Engineer: The binder covers a patch of the target where exposed hydrophobic side chains lie among acidic ones, across a helix and neighboring loops. The target is a response regulatory domain-containing protein from Alphaproteobacteria, possibly just one domain of it.

Target sequence: MSDFFVVGPDQIVAQDLADAIRANEQQARVTVFRSPQEAIEALDALQPMAVILHREPEGFANTALGKLLAAGAVPHGFLSMSERDDREFVLASPFTEATVEELLRGLLGQGIGAGGDPRVGTGPETLEPLHQPE

Starting minibinder, 91 residues: MSFKDKETLEEIEKLLDKISKEKDSDDEGFTIYINDLKKKIRAIIYLPKKDEKKIKEYLKSAKKSIKRFLDVYEKYRDIFEKILNKLNKIQ

Folding the sequences together gives this model.
């Protein structure tokens, strides 16, 4: 069983994203948090394999959640509000099951794409201790 | 997608634009949701026919998100029920 967090202010979009994650990872347990604070409180207990944040990536590394995810080497990506976004580990809005699959592959499975160094604010993952995918 | 389907989608987009201009902030998520739904509708209208699989996914996603909206928000229920009915007729 694999735990995923979705963190975002809108419950509807967050649940749609959770469904797309489950469609790609049938063993996934997705927990939706409406605030970073709620996600922080759960990190100790649930140890997610990845976190997807419904916000722009700018400034996130300096937030409390961003620092905790980096310290724990937890892979994370973003759901941007931009309709076109080709930044690494950033999902454009709107998304599909296919674009979520690509994001998850990058966060979980690929670590190999750039020689095993994290570029999304996560360290090497136990599952895929390699660099971000494309 | 038929010409009538495109007209229906354009009507939906206009309704969503009208809603997004009304100042109603139950919470931050309402504005985010409306904009997300508008993007799905625009994608369905403007994506090329070769992307039919993606278009169908956005249509499915839009219907699903409206059903969730109806569970969460009481305001605009009549409008969103009409939008869902219109989307259910599109294929």
């Amino acid at each position: 069983m694999s735990d995923f967090f979705v963190v975002g202010p809108d419950q509807i979009v967050a649940q749609d994203l959770a469904d797309a994650i489950r469609a790609n990872e049938q063993q996934a347990r997705v927990t939706v948090f409406r605030s970073p604070q709620e996600a922080i409180e759960a990190l100790d207990a649930l140890q997610p394999m990845a976190v997807i944040l419904h916000r722009e990536p700018e400034g996130f590394a300096n937030t409390a959640l961003g620092k905790l995810l980096a310290a724990g080497a937890v892979p994370h990506g973003f759901l941007s509000m931009s309709e076109r976004d080709d930044r690494e580990f950033v999902l454009a809005s709107p998304f599909t099951e296919a674009t979520v699959e690509e994001l998850l592959r990058g966060l979980l499975g690929q670590g190999i794409g750039a020689g095993g160094d994290p570029r999304v604010g996560t360290g090497p993952e136990t599952l895929e201790p390699l660099h971000q995918p494309e | 997608m038929s010409f009538k389907d495109k007209e229906t989608l354009e009507e939906i987009e206009k309704l969503l634009d009208k809603i997004s201009k009304e100042k109603d902030s139950d919470d931050e998520g309402f504005t985010i949701y409306i904009n997300d739904l508008k993007k799905k509708i625009r994608a369905i209208i403007y994506l090329p026919k070769k992307d039919e699989k993606k278009i169908k996914e956005y249509l499915k996603s839009a219907k699903k998100s409206i059903k969730r909206f109806l569970d969460v928000y009481e305001k605009y229920r009549d409008i969103f029920e009409k939008i869902l009915n219109k989307l259910n007729k599109i294929q």

How do they meet?

Analyst: All the structures and binding outcomes here are computed predictions, not measurements. From binder helix 2, I32 rests on the target's P9, D10 and M81, Y33 on I12, and D36 on V13. Binder K39 and R42 reach target E83, while K40 pairs with D16. From helix 3, Y58 covers the target's P94 and T96, F69 touches I12, and K64 and R68 pair with D19.

Engineer: What does K64Y/S65D/F69Y do in helix 3?

Analyst: Computed binding goes down sharply, and the variant has no reliable placement. Binder K64 gives up the charge that paired with target D19, S65D puts an acid near target D16, and F69Y adds a hydroxyl near target I12. Any of these could be responsible. The parent sequence, meaning the best design so far, stays unchanged.

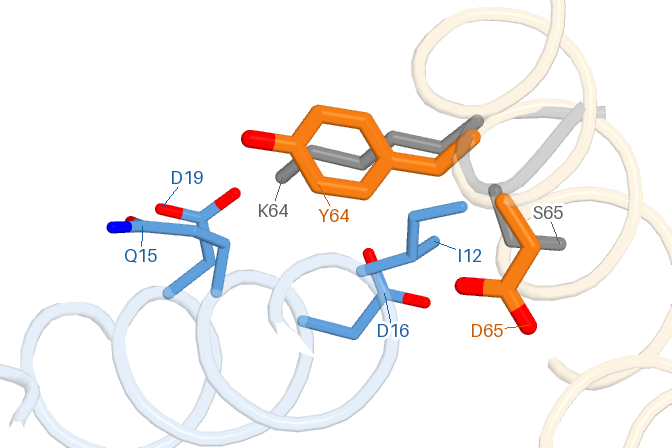
K64Y and S65D are overlaid on the parent's pose near target I12, Q15, D16 and D19, with old side chains gray, new ones orange and target residues blue. Throughout, dashed lines are the polar contacts of just the one model drawn; some don't hold up in repeat predictions, and the text doesn't count them.

Engineer: And Y33F, in helix 2?

Analyst: Predicted binding is about the same, so the mutation isn't kept. Either ring lies against target I12, suggesting the hydroxyl matters little. Elsewhere, binder S65 gains a hydrogen bond to target D16, while binder I32 loses touch with target M81.

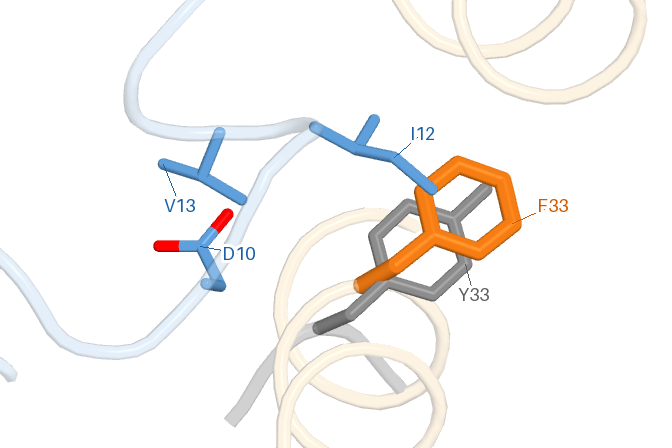
Y33F is shown with target D10, I12 and V13.

Engineer: How about K39Y/S65Q/R68K?

Analyst: That is a large predicted loss. In the parent sequence, K39 hydrogen-bonds to the backbone of target M81, R68 forms salt bridges with target D16 and D19, and S65 only grazes the surface. Tyrosine and lysine may not reproduce those interactions, but the variant's arrangement is uncertain and no mutation is isolated.

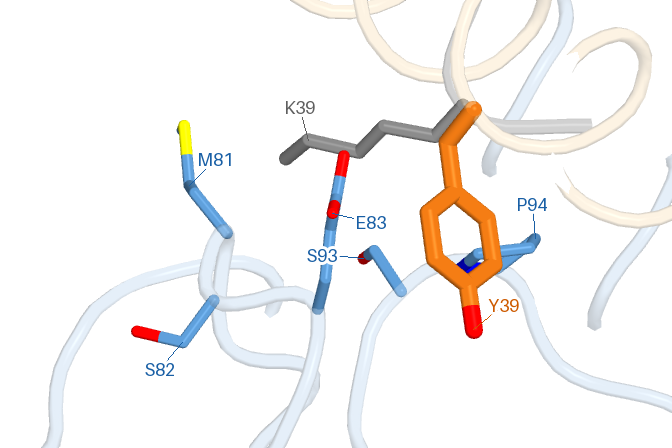
K39Y is overlaid on the parent's pose beside target M81, E83, S93 and P94.

Engineer: What comes of E28M/K40L/E57Y?

Analyst: It is expected to hurt, and its contacts can't be assigned. Binder E28 only brushes target P9 in the parent sequence. E57Y removes an acid near target E97, which sounds helpful, but K40L removes the charge paired with target D16. That may outweigh any relief.

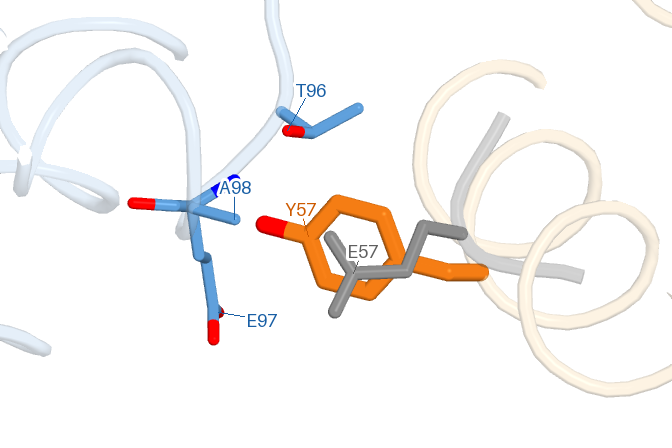
E57Y is superimposed on the parent's pose near target T96, E97 and A98.

Engineer: What about I32F alone?

Analyst: It makes a poorer predicted binder, with no dependable pose. The isoleucine fits against target P9, D10 and M81. Phenylalanine is hydrophobic too, so its larger, flat shape may be the difficulty between those loops.

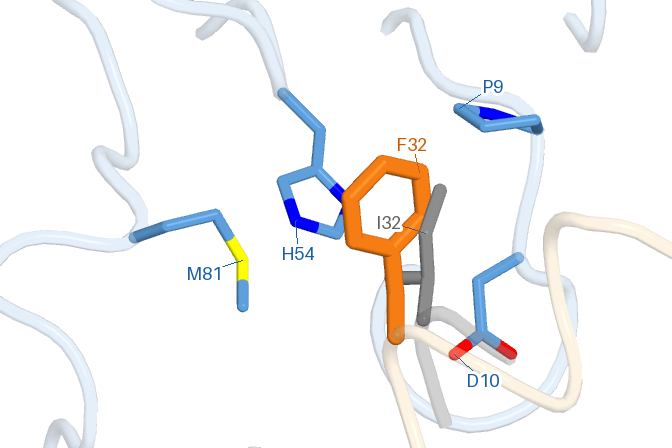
I32F appears among target P9, D10, H54 and M81.

Engineer: And K82E, in helix 4?

Analyst: Computed binding goes down, and the docking becomes uncertain. Binder K82 has no consistent contact with the target, so the contacts don't explain this result.

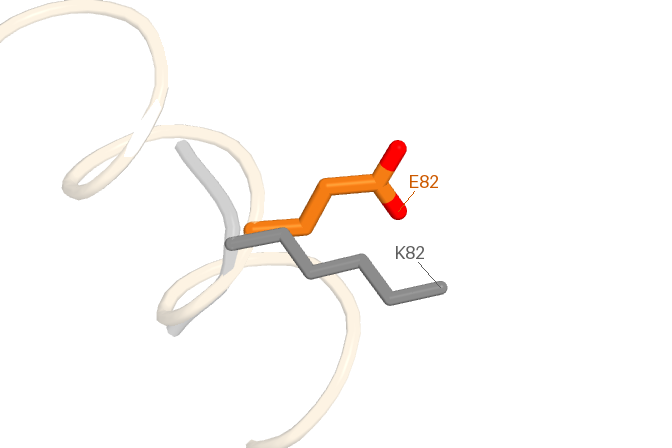
K82E is shown with no target residue close enough to draw.

Engineer: How does I32Q/E57N/R68M fare?

Analyst: It is predicted to weaken binding, and no clear complex emerges. Binder position 32 turns polar against target P9 and M81, position 57 loses its charge beside target E97, and methionine at 68 cannot form arginine's salt bridges. The changes at 32 and 68 are plausible causes, but can't be separated.

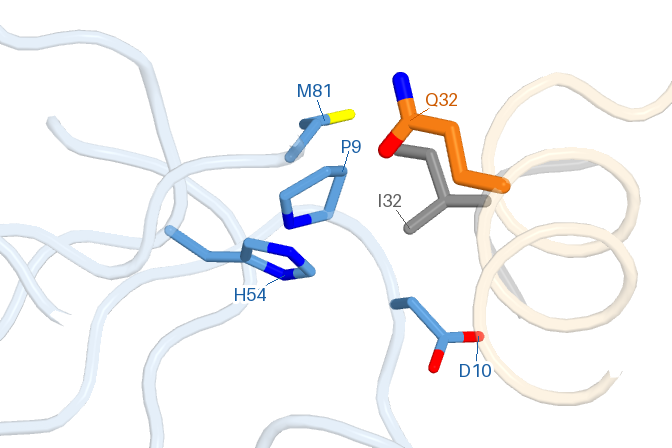
I32Q is overlaid on the parent's pose among target P9, D10, H54 and M81.

Engineer: What happens with Y58E, in helix 3?

Analyst: Computed binding falls steeply. The tyrosine covers target P94 and T96, whereas the glutamate variant can't be placed with confidence. A charged side chain probably makes a poor cover for proline's nonpolar ring, particularly on an already acidic target.

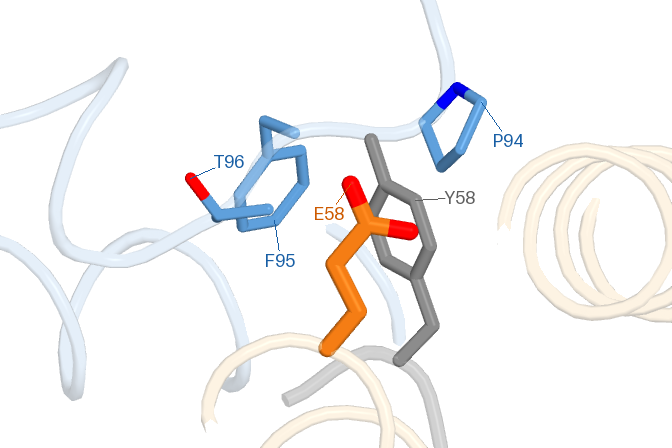
Y58E is shown beside target P94, F95 and T96.

Engineer: And Y33F/N35E/Y58L?

Analyst: This is a predicted gain, and it becomes the parent sequence. Binder F33 keeps the contact with target I12, L58 still covers target P94 and T96, and E35 just brushes target M81, where asparagine had no stable contact. Binder I32 and K39 lose their contacts with target M81 and P94, respectively. Y33F alone was neutral, which points toward the other mutations or the combination. Leucine's contrast with glutamate suggests that position 58 needs hydrophobic character more than a ring.

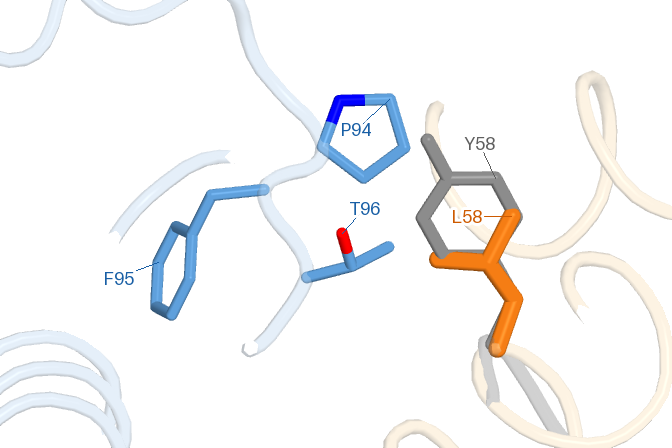
Y58L is shown beside target P94, F95 and T96.

Engineer: From that parent sequence, what does E28L/K39Y/R68K do?

Analyst: It is expected to hurt badly, and leaves the binding geometry unresolved. The replaced residues all touch the target: E28 at P9, K39 around M81 and E83, and R68 along the helix carrying D16 and D19. K39Y and R68K now share two large predicted losses, casting suspicion on the pair without singling out either.

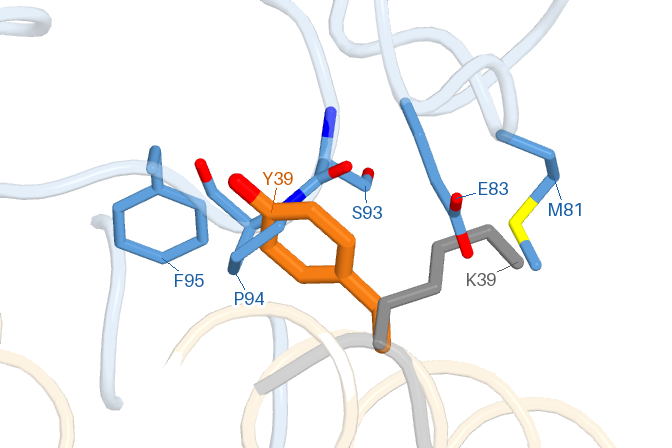
K39Y is superimposed on the parent's pose near target M81, E83, S93, P94 and F95.

Engineer: What about F69L, in helix 3?

Analyst: The result is a much poorer predicted binder that has no trustworthy placement. Binder F69 leans on target I12, and leucine may lack the reach or breadth to cover it. Staying hydrophobic seems insufficient here.

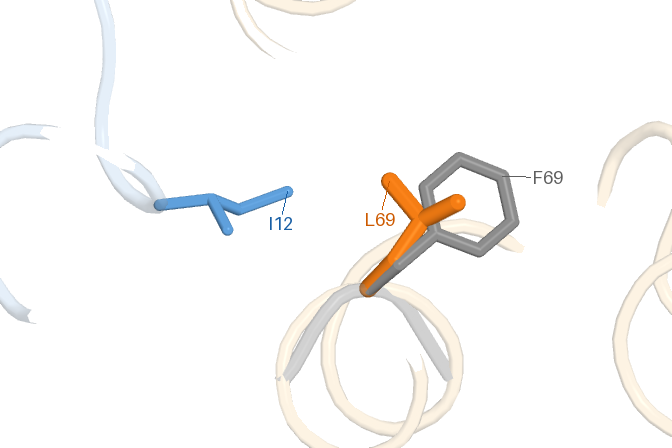
F69L is overlaid on the parent's pose next to target I12.

Engineer: And K40L by itself?

Analyst: It is predicted to weaken binding greatly. Binder K40 forms a salt bridge with target D16 and lies against P94, which suits lysine's charged tip and hydrocarbon stem. The new contacts are unknown, but leucine offers only hydrocarbon, so the missing charge is a likely cause.

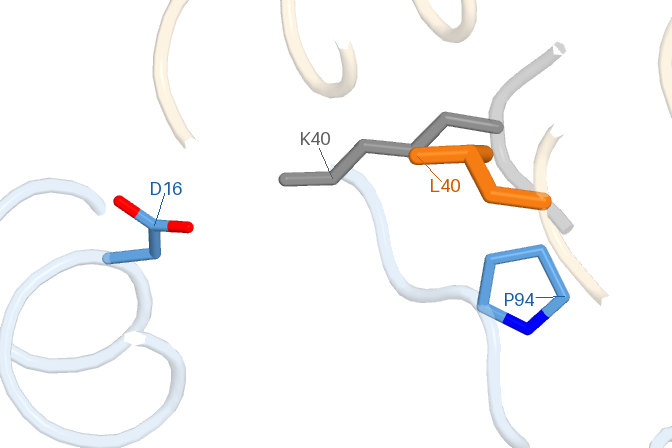
K40L is shown with target D16 and P94.

Engineer: What does G29S do in helix 2?

Analyst: Computed binding goes up, and the mutation joins the parent sequence. Glycine hardly reaches target P9 and D10, while serine sits against D10 and hydrogen-bonds to it. A small hydroxyl donor seems well suited to that acidic loop residue. Other contacts shift too: binder E57 meets target E97, and target D16 gains a hydrogen bond from binder S61 while losing its salt bridge with R68.

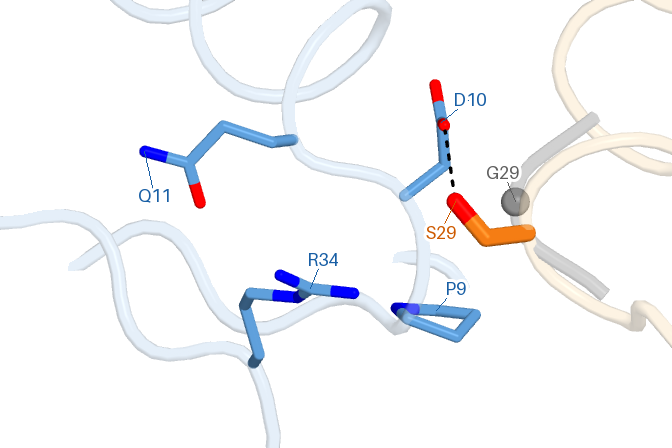
G29S appears near target P9, D10, Q11 and R34.

Engineer: How about E7Y/F33Y/E57K?

Analyst: It brings a large predicted loss, without a credible bound arrangement. Binder E7, in helix 1, has no regular target contact, and F33Y reverses a swap at target I12 that was neutral earlier. Lysine at 57 might seem to suit target E97, but binder E57 already touches T96 and E97 and hydrogen-bonds to the E97 backbone. Disturbing that fit could be costly, though E57K isn't tested alone.

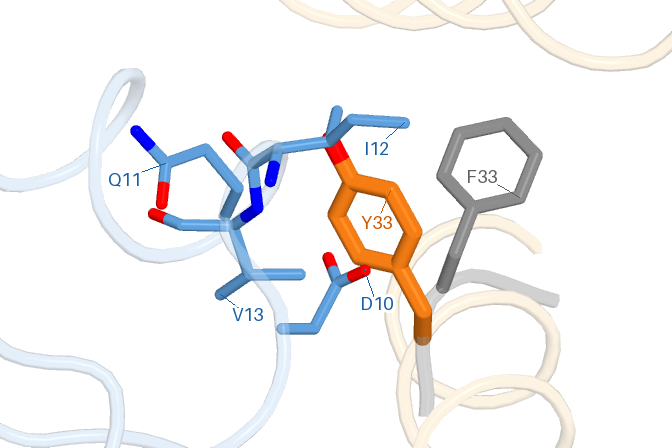
F33Y is overlaid on the parent's pose beside target D10, Q11, I12 and V13.

Engineer: And D36F, in helix 2?

Analyst: It is predicted to strengthen binding greatly, and is carried forward. The aspartate touches target V13 but sits near the like charge of D16. Phenylalanine keeps the V13 contact and extends to target S93 and F95, so it probably both relieves repulsion and fills a largely nonpolar space. Binder K39 also gains a salt bridge with target E83. The predicted gain comes despite binder E35, S61 and Y73 losing contacts with target M81, D16 and I12, respectively.

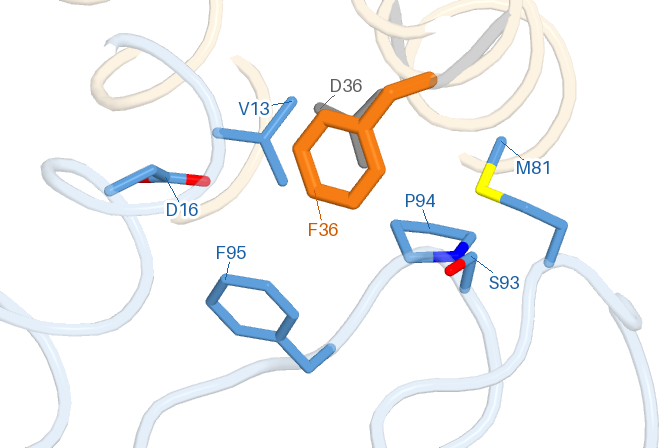
D36F is shown among target V13, D16, M81, S93, P94 and F95.

Engineer: What does K89E do in helix 4?

Analyst: Computed binding holds about level, and the parent sequence stays. Neither lysine nor glutamate makes a lasting target contact there.

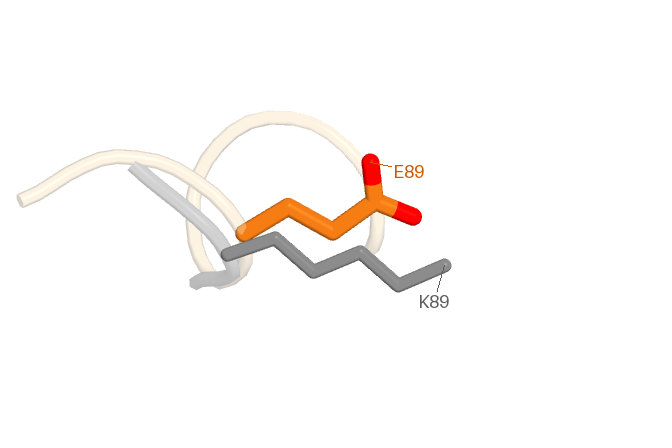
K89E appears with no target residue near enough to draw.

Engineer: And K50R, in a binder loop?

Analyst: There is essentially no predicted change, so it isn't adopted. The positive charge is preserved, and neither side chain consistently engages the target.

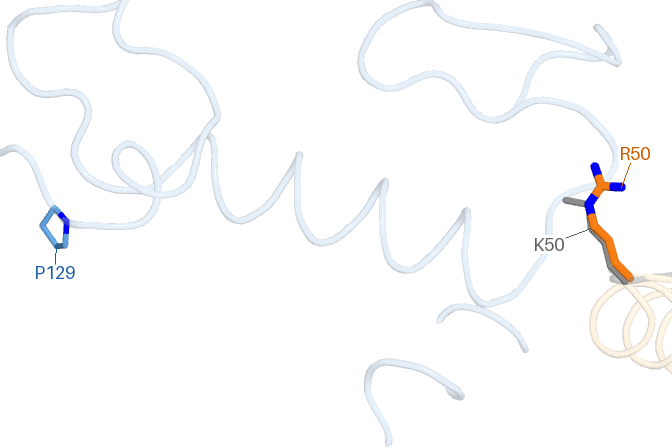
K50R is shown with target P129.

Engineer: Which design comes out best overall?

Analyst: The one carrying G29S/Y33F/N35E/D36F/Y58L. It is a far better predicted binder than the start, with a confidently modelled interface.

Final sequence: MSFKDKETLEEIEKLLDKISKEKDSDDESFTIFIEFLKKKIRAIIYLPKKDEKKIKELLKSAKKSIKRFLDVYEKYRDIFEKILNKLNKIQ

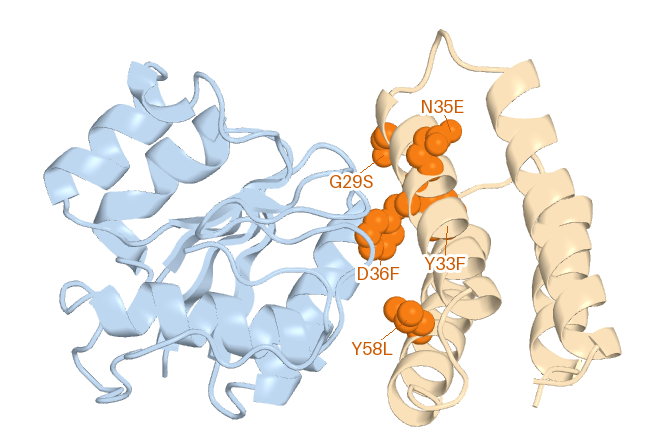
The whole final complex shows the target in pale blue and the binder in pale orange, with side chains that differ from the start as orange spheres.

Engineer: So what does this target want from a binder?

Analyst: The predictions favor a hydrophobic center with polar partners for the surrounding acids. On the binder, that means phenylalanine at 36 against target V13 and F95, aromatic rings at 33 and 69 over target I12, isoleucine at 32 beside target P9, and a hydrophobic residue such as leucine at 58 over target P94. Around these, they favor serine at 29 for target D10 and lysine at 40 for target D16. Binder K39 and R42 pair with target E83, and K64 and R68 with target D19, though no single mutation tests those pairings.

The predictions argue against acids at binder positions 36 and 58, a bulky ring at 32, and leucine at 40 or 69. They also suggest caution with E57: despite the neighboring like charge, every variant that replaces it is a poorer predicted binder, although each carries other mutations too.